Client: The target is Immunity protein 30 domain-containing protein: MINKTWKGRLSLDIKSHLKRLYDNRLLESENEIRDFNESLMEVIAYNDVSVITDLCLVLDDETEQFEVMFDLIHGIESLYKNNIEEGLVCIAKAFPKMINAAKEWVEILHYRILNHPQVRLAYGKVLLGFDPSIMISIKELLIDIKNEDPDMFSESVNEVIKSI

The starting nanobody, numbered sequentially, is: DVQLVESGGGLVQAGGSLRLSCAASGFIFRKFAMYWGRQAPGKGREWVSGITAGGSRTAYAKSVKGRFTISRDNAKNTLYLQMNNLKPEDTALYYCARDAGIFDDTTYWGQGTQVTVSS

The two are predicted to dock like this:
Amino acid sequence: MINKTWKGRLSLDIKSHLKRLYDNRLLESENEIRDFNESLMEVIAYNDVSVITDLCLVLDDETEQFEVMFDLIHGIESLYKNNIEEGLVCIAKAFPKMINAAKEWVEILHYRILNHPQVRLAYGKVLLGFDPSIMISIKELLIDIKNEDPDMFSESVNEVIKSI
Amino acid sequence: DVQLVESGGGLVQAGGSLRLSCAASGFIFRKFAMYWGRQAPGKGREWVSGITAGGSRTAYAKSVKGRFTISRDNAKNTLYLQMNNLKPEDTALYYCARDAGIFDDTTYWGQGTQVTVSS
């Protein structure tokens, strides 16, 4: 019961950390950067794939703190390393809001999915059964990625979209 | 094996310019975001600049913005840092780094190249 009690208490704290990440996501001061990084470490240490949808909503194209946004992407990925399909479901759920605030970071997140054969195959499987409006929006992003860099992405995008 | 080899450092007067290069091998270069970092004597490592895998987005630390330009040549597997209007506070060992791949957890760093800016 110790592990469940610890996760239960961390879950209560985790909602506060997720809010702190969101509130500080523009990273405009040293205090915001420190508070963001501290909360990111706590959320990652909690190690629960279910927070990924909320983490995706923290991405924001308006911040100039490129390294910190990459740390967030790495954190998201670390959470689903052992639960690939479940993590990809959480990312797809976040897509409609995430694309509005963070189109460039959404593209980067998808480049990384496409560049990993096992992950992109799983993404095609997840999207096949997903909400059609979200699936179509993700397909449109993937086609845009292919058209912008066909040498790099044509094969990987075609592998994902041919099933959906 | 991932290898990152920096070059182009040296001694330069304040106000001068240098161009650093980072030769990459042992991985598919165009698939990874790349960074420059630096470490001044007695200080921790400082992030300097980053560039996305395709080169479409770049970012800079405030202390170098407007003076430094990161770029990459994916055909030559080479990352660059053009450093203009150098200041003594830019004196450091400069490293390139490859971003961690998905699920990789490892950022790979080069040995570094010394930049020394005299007043």

Consultant: All structures and binding effects here are inferred by computation, not measured.

Client: Explain what Ala53Gly does to binding.

Consultant: It is predicted to impair binding. Neither residue at this CDR2 position keeps a steady contact with the target, so contacts don't explain the loss. Glycine may make the loop too flexible.

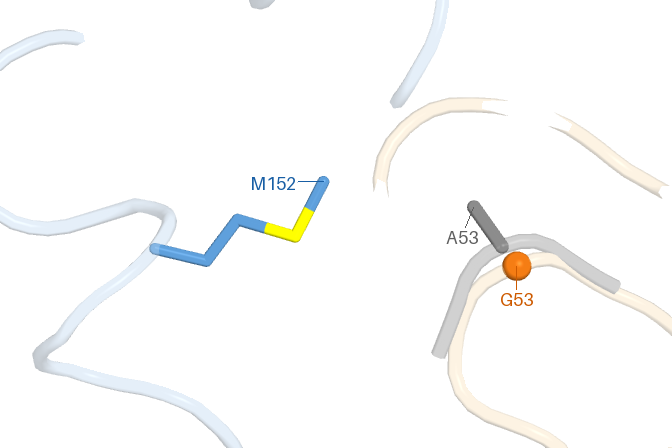
Ala53Gly with target Met152, showing the old side chain in gray, the new in orange and target residues in blue. Each close-up shows one of several predicted models, with close polar atoms joined by dashes; a bond that most other predictions lack is treated as absent in the text.

Client: Could Asp99Gly weaken the interaction?

Consultant: Yes, it is expected to weaken it greatly. Asp99 in CDR3 forms a salt bridge with the target's Arg112, hydrogen-bonds to its His74 and rests against its Phe70. Glycine has no side chain to do any of this, and the mutant cannot be placed reliably on the target.

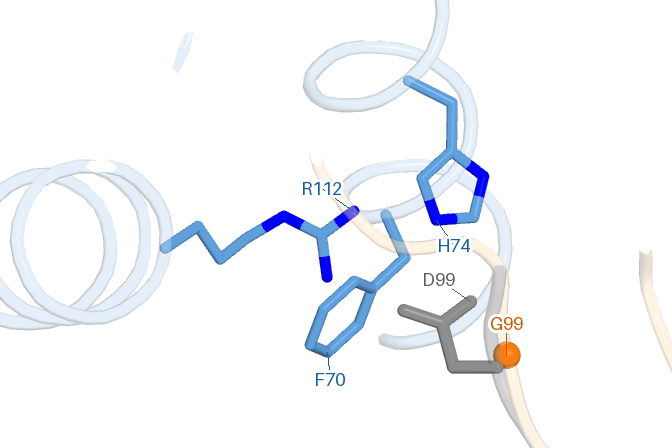
Asp99Gly laid onto the earlier design's pose, with target Phe70, His74 and Arg112.

Client: Would Gly101Asp + Thr106Gln tighten or loosen the grip?

Consultant: Tighten it, by prediction, making this the best design so far. In CDR3, Gly101 only grazes target Arg112, whereas Asp101 hydrogen-bonds to target His116. Nearby, binder Ala100 gains contact with target His74, and binder Ile102 trades target Val119 for Tyr80 and Lys81. Position 106 has no lasting contact either way, though the pair cannot be credited separately.

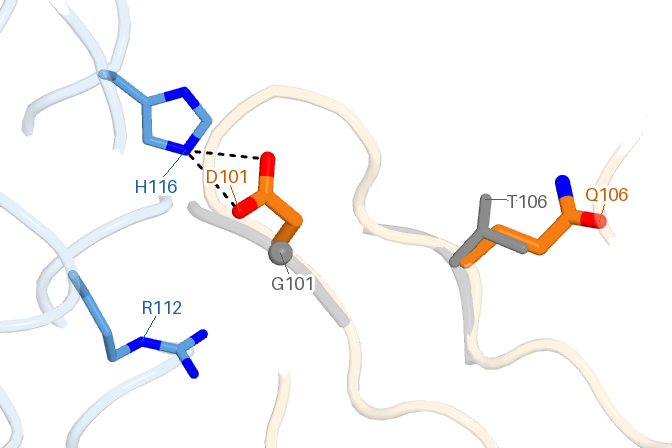
Gly101Asp + Thr106Gln with target Arg112 and His116.

Client: Is Lys31Asn + Ile102Trp predicted to improve on the best design so far?

Consultant: No, it is a large step backward, with no dependable binding arrangement. Lys31 in CDR1 lies against target Asn115, while binder Ile102 nestles among target Glu77, Tyr80, Lys81 and His116. Asparagine may be too short, tryptophan too bulky, or both.

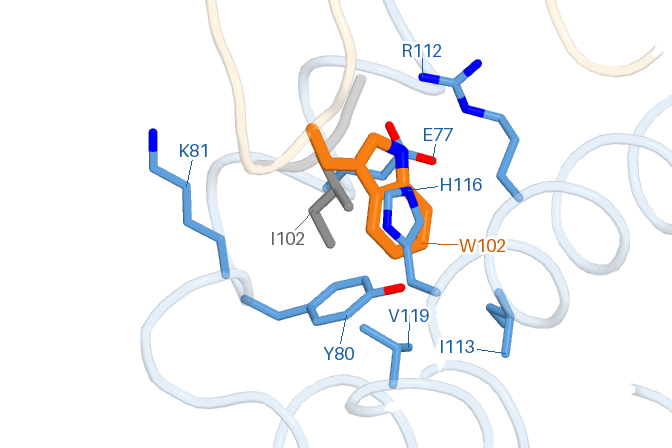
Ile102Trp with target residues including Glu77, Tyr80, Lys81 and His116.

Client: Does Arg57Val sacrifice binding strength?

Consultant: No, predicted strength is roughly preserved. This CDR2 position loses its salt bridge to target Glu104, but valine still touches target Phe66, suggesting that the charge is dispensable here. With no gain, arginine stays.

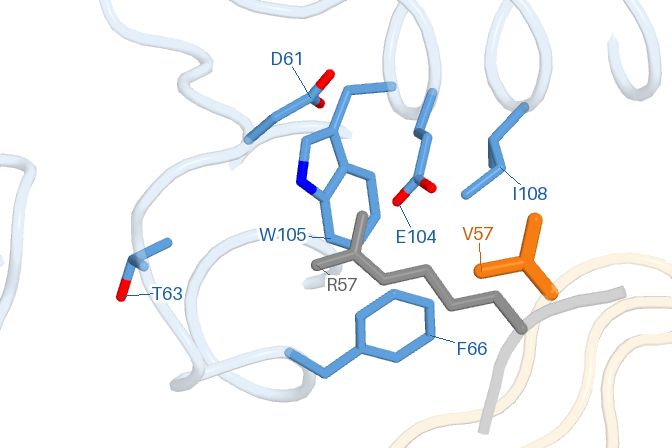
Arg57Val with target residues including Phe66, Glu104 and Trp105.

Client: Does Gly54Val + Ile102Leu make the binder stick better?

Consultant: No, modelled binding is much worse. In CDR2, Val54 reaches target Tyr111 where glycine has no stable partner. Binder Leu102 keeps isoleucine's neighbours and adds target Val119. These contacts don't account for the drop; either new shape might strain its loop.

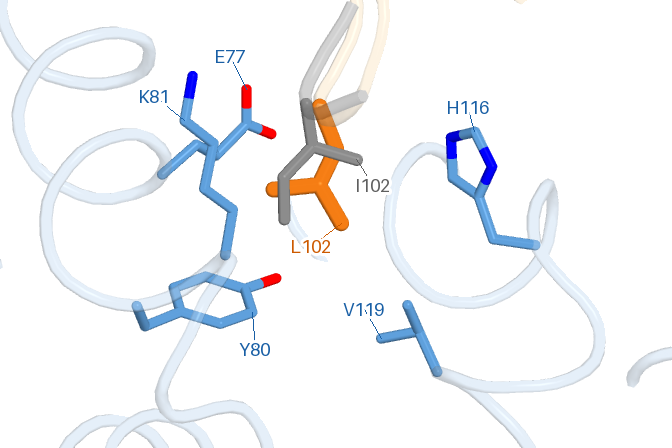
Ile102Leu with target Glu77, Tyr80, Lys81, His116 and Val119.

Client: What does Ala100Thr + Ile102Leu do to binding?

Consultant: It severely impairs predicted binding, leaving no trustworthy model of the complex. Binder Ala100 sits against target His74, and its backbone hydrogen-bonds to target Arg112. Enlarging it while reshaping binder Ile102 may upset the fit of CDR3. Leucine also appears in the previous mutant, which casts suspicion on it without isolating it.

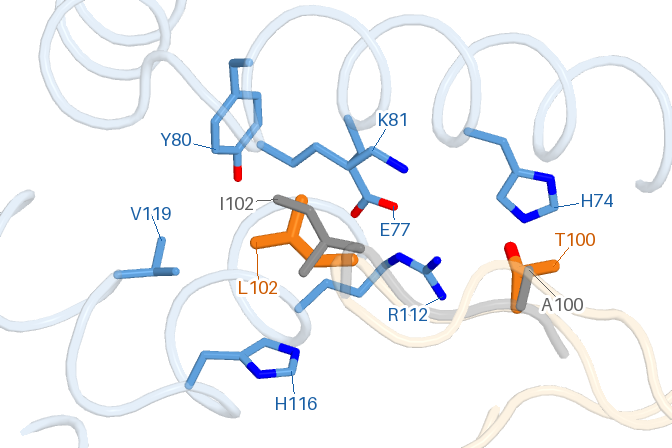
Ala100Thr + Ile102Leu with target residues including His74, Tyr80, Arg112 and His116.

Client: Could Asp99Tyr + Ile102Tyr weaken the interaction?

Consultant: Yes, the prediction is far weaker binding, with no settled placement. Tyrosine cannot reproduce binder Asp99's salt bridge to target Arg112, and another large ring may crowd the space that binder Ile102 fills.

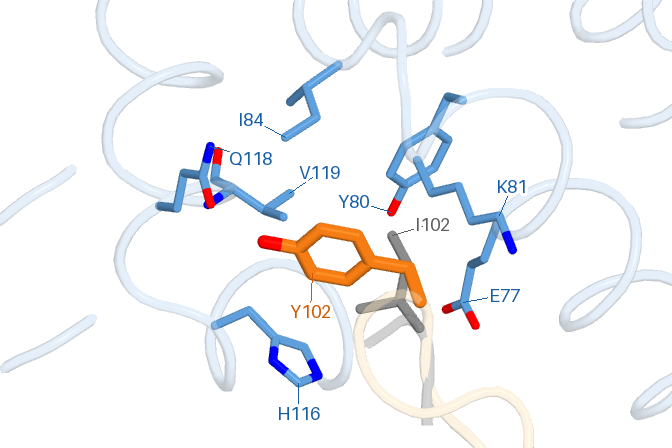
Ile102Tyr with target residues including Glu77, Tyr80, Lys81 and His116.

Client: Would Lys31Ser tighten or loosen the hold on the target?

Consultant: Loosen it sharply, according to the predictions, which yield no reliable complex. Binder Lys31 both leans on target Asn115 and hydrogen-bonds to it through the backbone. Serine retains those backbone atoms, so the long, positive side chain probably matters.

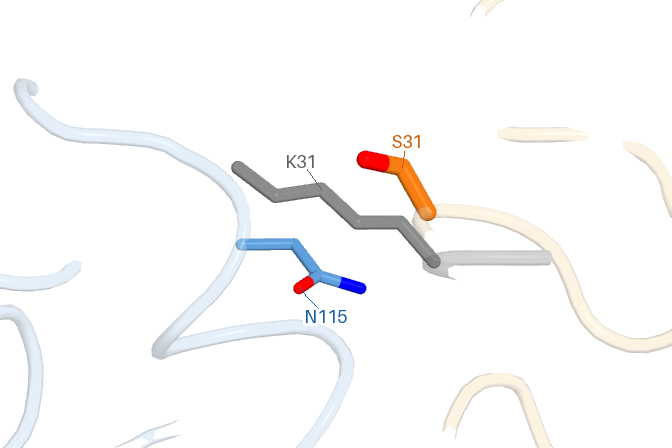
Lys31Ser with target Asn115.

Client: Is Ser56Arg expected to be an improvement on the best design so far?

Consultant: Yes, an improvement, and it is carried forward. Ser56 in CDR2 has no consistent partner, but arginine forms salt bridges with target Glu107 and Glu148 and hydrogen-bonds to target Tyr111. Its length and positive charge appear to suit an acidic patch beyond serine's reach.

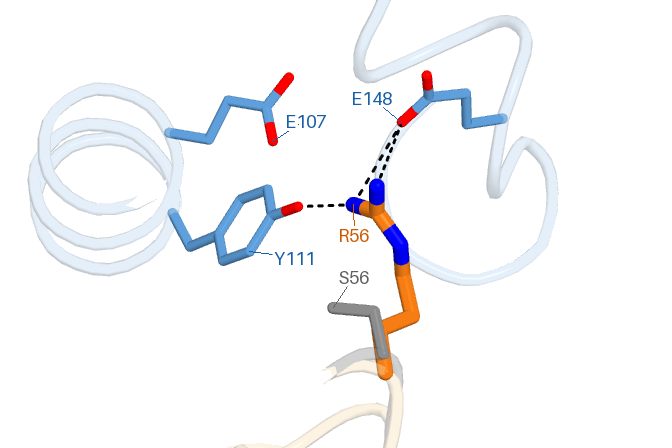
Ser56Arg with target Glu107, Tyr111 and Glu148.

Client: Does Gly54Asn cost any binding strength?

Consultant: No, computed strength improves, so the mutation is kept. Where glycine makes no steady contact, asparagine hydrogen-bonds to target Tyr111, plausibly a good match of polar groups. Other contacts shift too: binder Tyr35 replaces binder Trp47 against target Phe66, and binder Lys31 picks up target Met152.

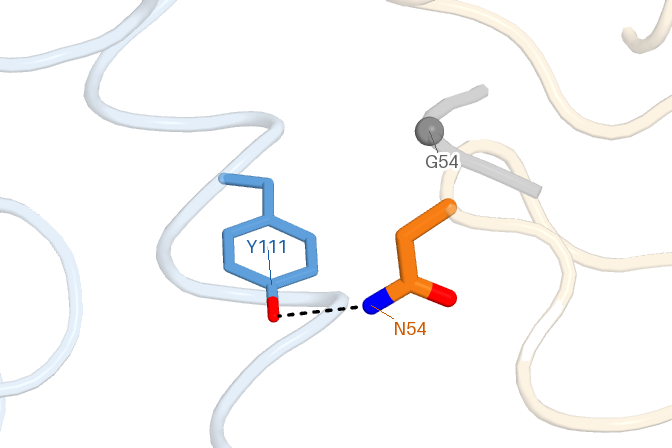
Gly54Asn with target Tyr111.

Client: Does Arg57Phe + Ala100Thr help the binder stick?

Consultant: No, it makes predicted binding worse. By now binder Arg57 forms salt bridges with target Asp61 and Glu104 and hydrogen-bonds to the target backbone at Asp61 and Thr63. Phenylalanine gives these up and leaves target Phe66, lying against Glu104, Glu107, Ile108 and Tyr111 instead. The tolerated valine keeps the Phe66 contact, so that departure may matter. Binder Thr100 swaps packing for a hydrogen bond to target His74 and may share the blame.

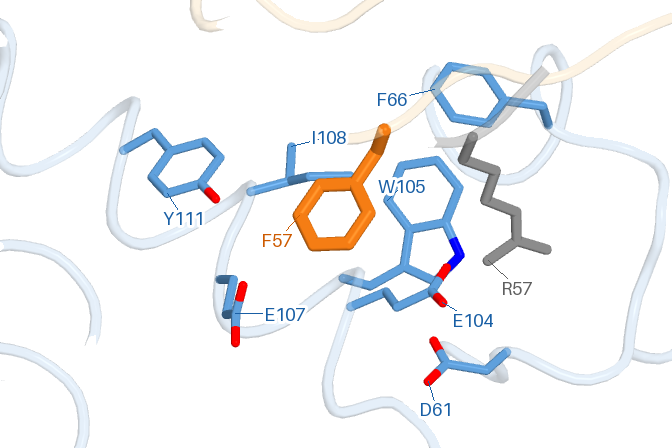
Arg57Phe with target residues including Phe66, Glu104, Ile108 and Tyr111.

Client: Explain how Lys31Arg + Asp105Pro affects binding.

Consultant: It enhances modelled binding, and both mutations are retained. Binder Arg31 keeps lysine's contacts with target Asn115 and Met152 and adds a hydrogen bond to the Asn115 backbone. In CDR3, Pro105 gives up aspartate's salt bridge to target Lys81 and merely brushes it. The new bond or a stiffer loop could outweigh that loss.

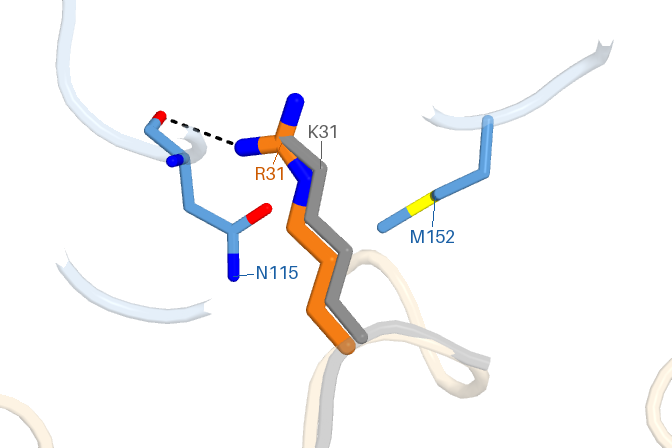
Lys31Arg with target Asn115 and Met152.

Client: Could Ala100Thr + Pro105Ser weaken binding?

Consultant: Yes, it is predicted to. Binder Thr100 again hydrogen-bonds to target His74 where alanine packs, and binder Ser105 loses proline's faint touch on target Lys81. Elsewhere, binder Asn54 loses its bond to target Tyr111, and binder Tyr35 leaves target Phe66. Either mutation might alter how the nanobody sits.

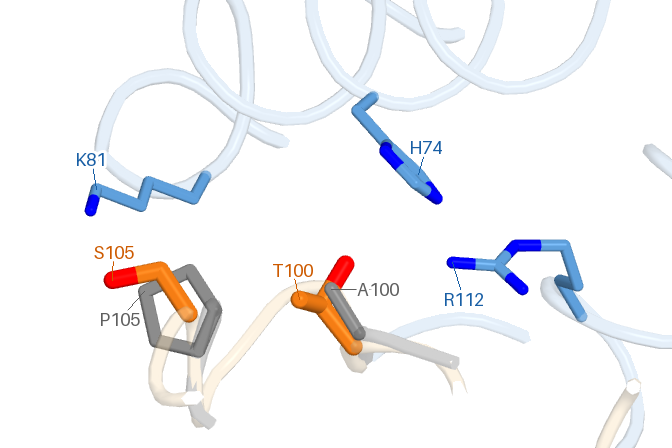
Ala100Thr + Pro105Ser with target His74, Lys81 and Arg112.

Client: Would Asp101Leu tighten or loosen the grip?

Consultant: Loosen it greatly, in the predictions. Leucine cannot make aspartate's hydrogen bond to target His116 and only skims target Arg112. Binder Ala100 also loses target His74, and binder Ile102 loses target Tyr80 and Lys81. This single mutation suggests that Asp101 helps seat its CDR3 neighbours.

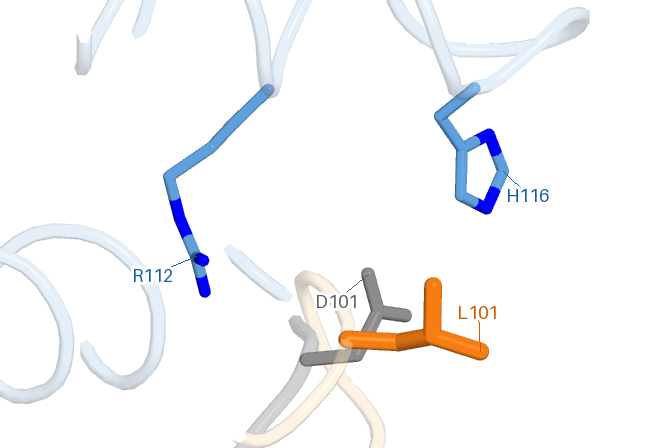
Asp101Leu with target Arg112 and His116.

Client: Which design is best overall?

Consultant: The one carrying Lys31Arg + Gly54Asn + Ser56Arg + Gly101Asp + Asp105Pro + Thr106Gln. It is predicted to bind far better than the start, with a confidently modelled interface.

Its sequence is: DVQLVESGGGLVQAGGSLRLSCAASGFIFRRFAMYWGRQAPGKGREWVSGITANGRRTAYAKSVKGRFTISRDNAKNTLYLQMNNLKPEDTALYYCARDADIFDPQTYWGQGTQVTVSS

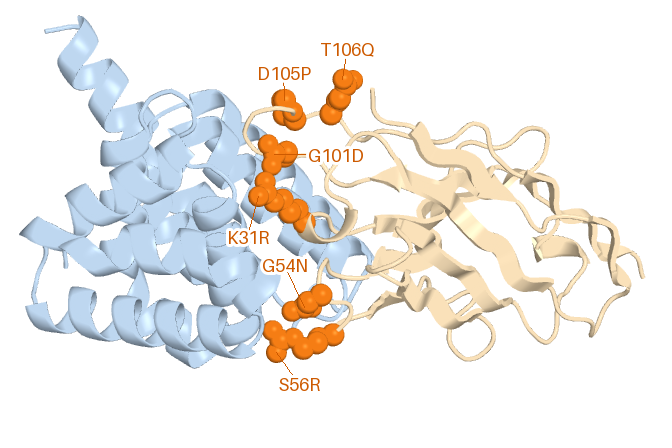
The whole final complex, with the target pale blue, the binder pale orange and side chains that differ from the start as orange spheres.

Client: What does this target want from a binder?

Consultant: In CDR3, the predictions favor aspartate at 99, facing target His74 and Arg112, and at 101, facing target His116. Beside them, they favor keeping small Ala100 and hydrophobic Ile102, though replacements there are seen only in pairs.

In CDR1, position 31 appears to need a long, positive side chain against target Asn115 and Met152. In CDR2, the preferences are asparagine at 54 for target Tyr111 and arginine at 56 for target Glu148. Position 57 accepts arginine or valine, both touching target Phe66. Binder Ala33, Tyr35, Thr52 and Ala59 also cover the hydrophobic surface of target Phe66 and Phe70.

The predictions argue against removing either CDR3 aspartate, shortening residue 31 or putting glycine at 53. More tentatively, they disfavor phenylalanine at 57, threonine at 100, and leucine or large aromatic rings at 102.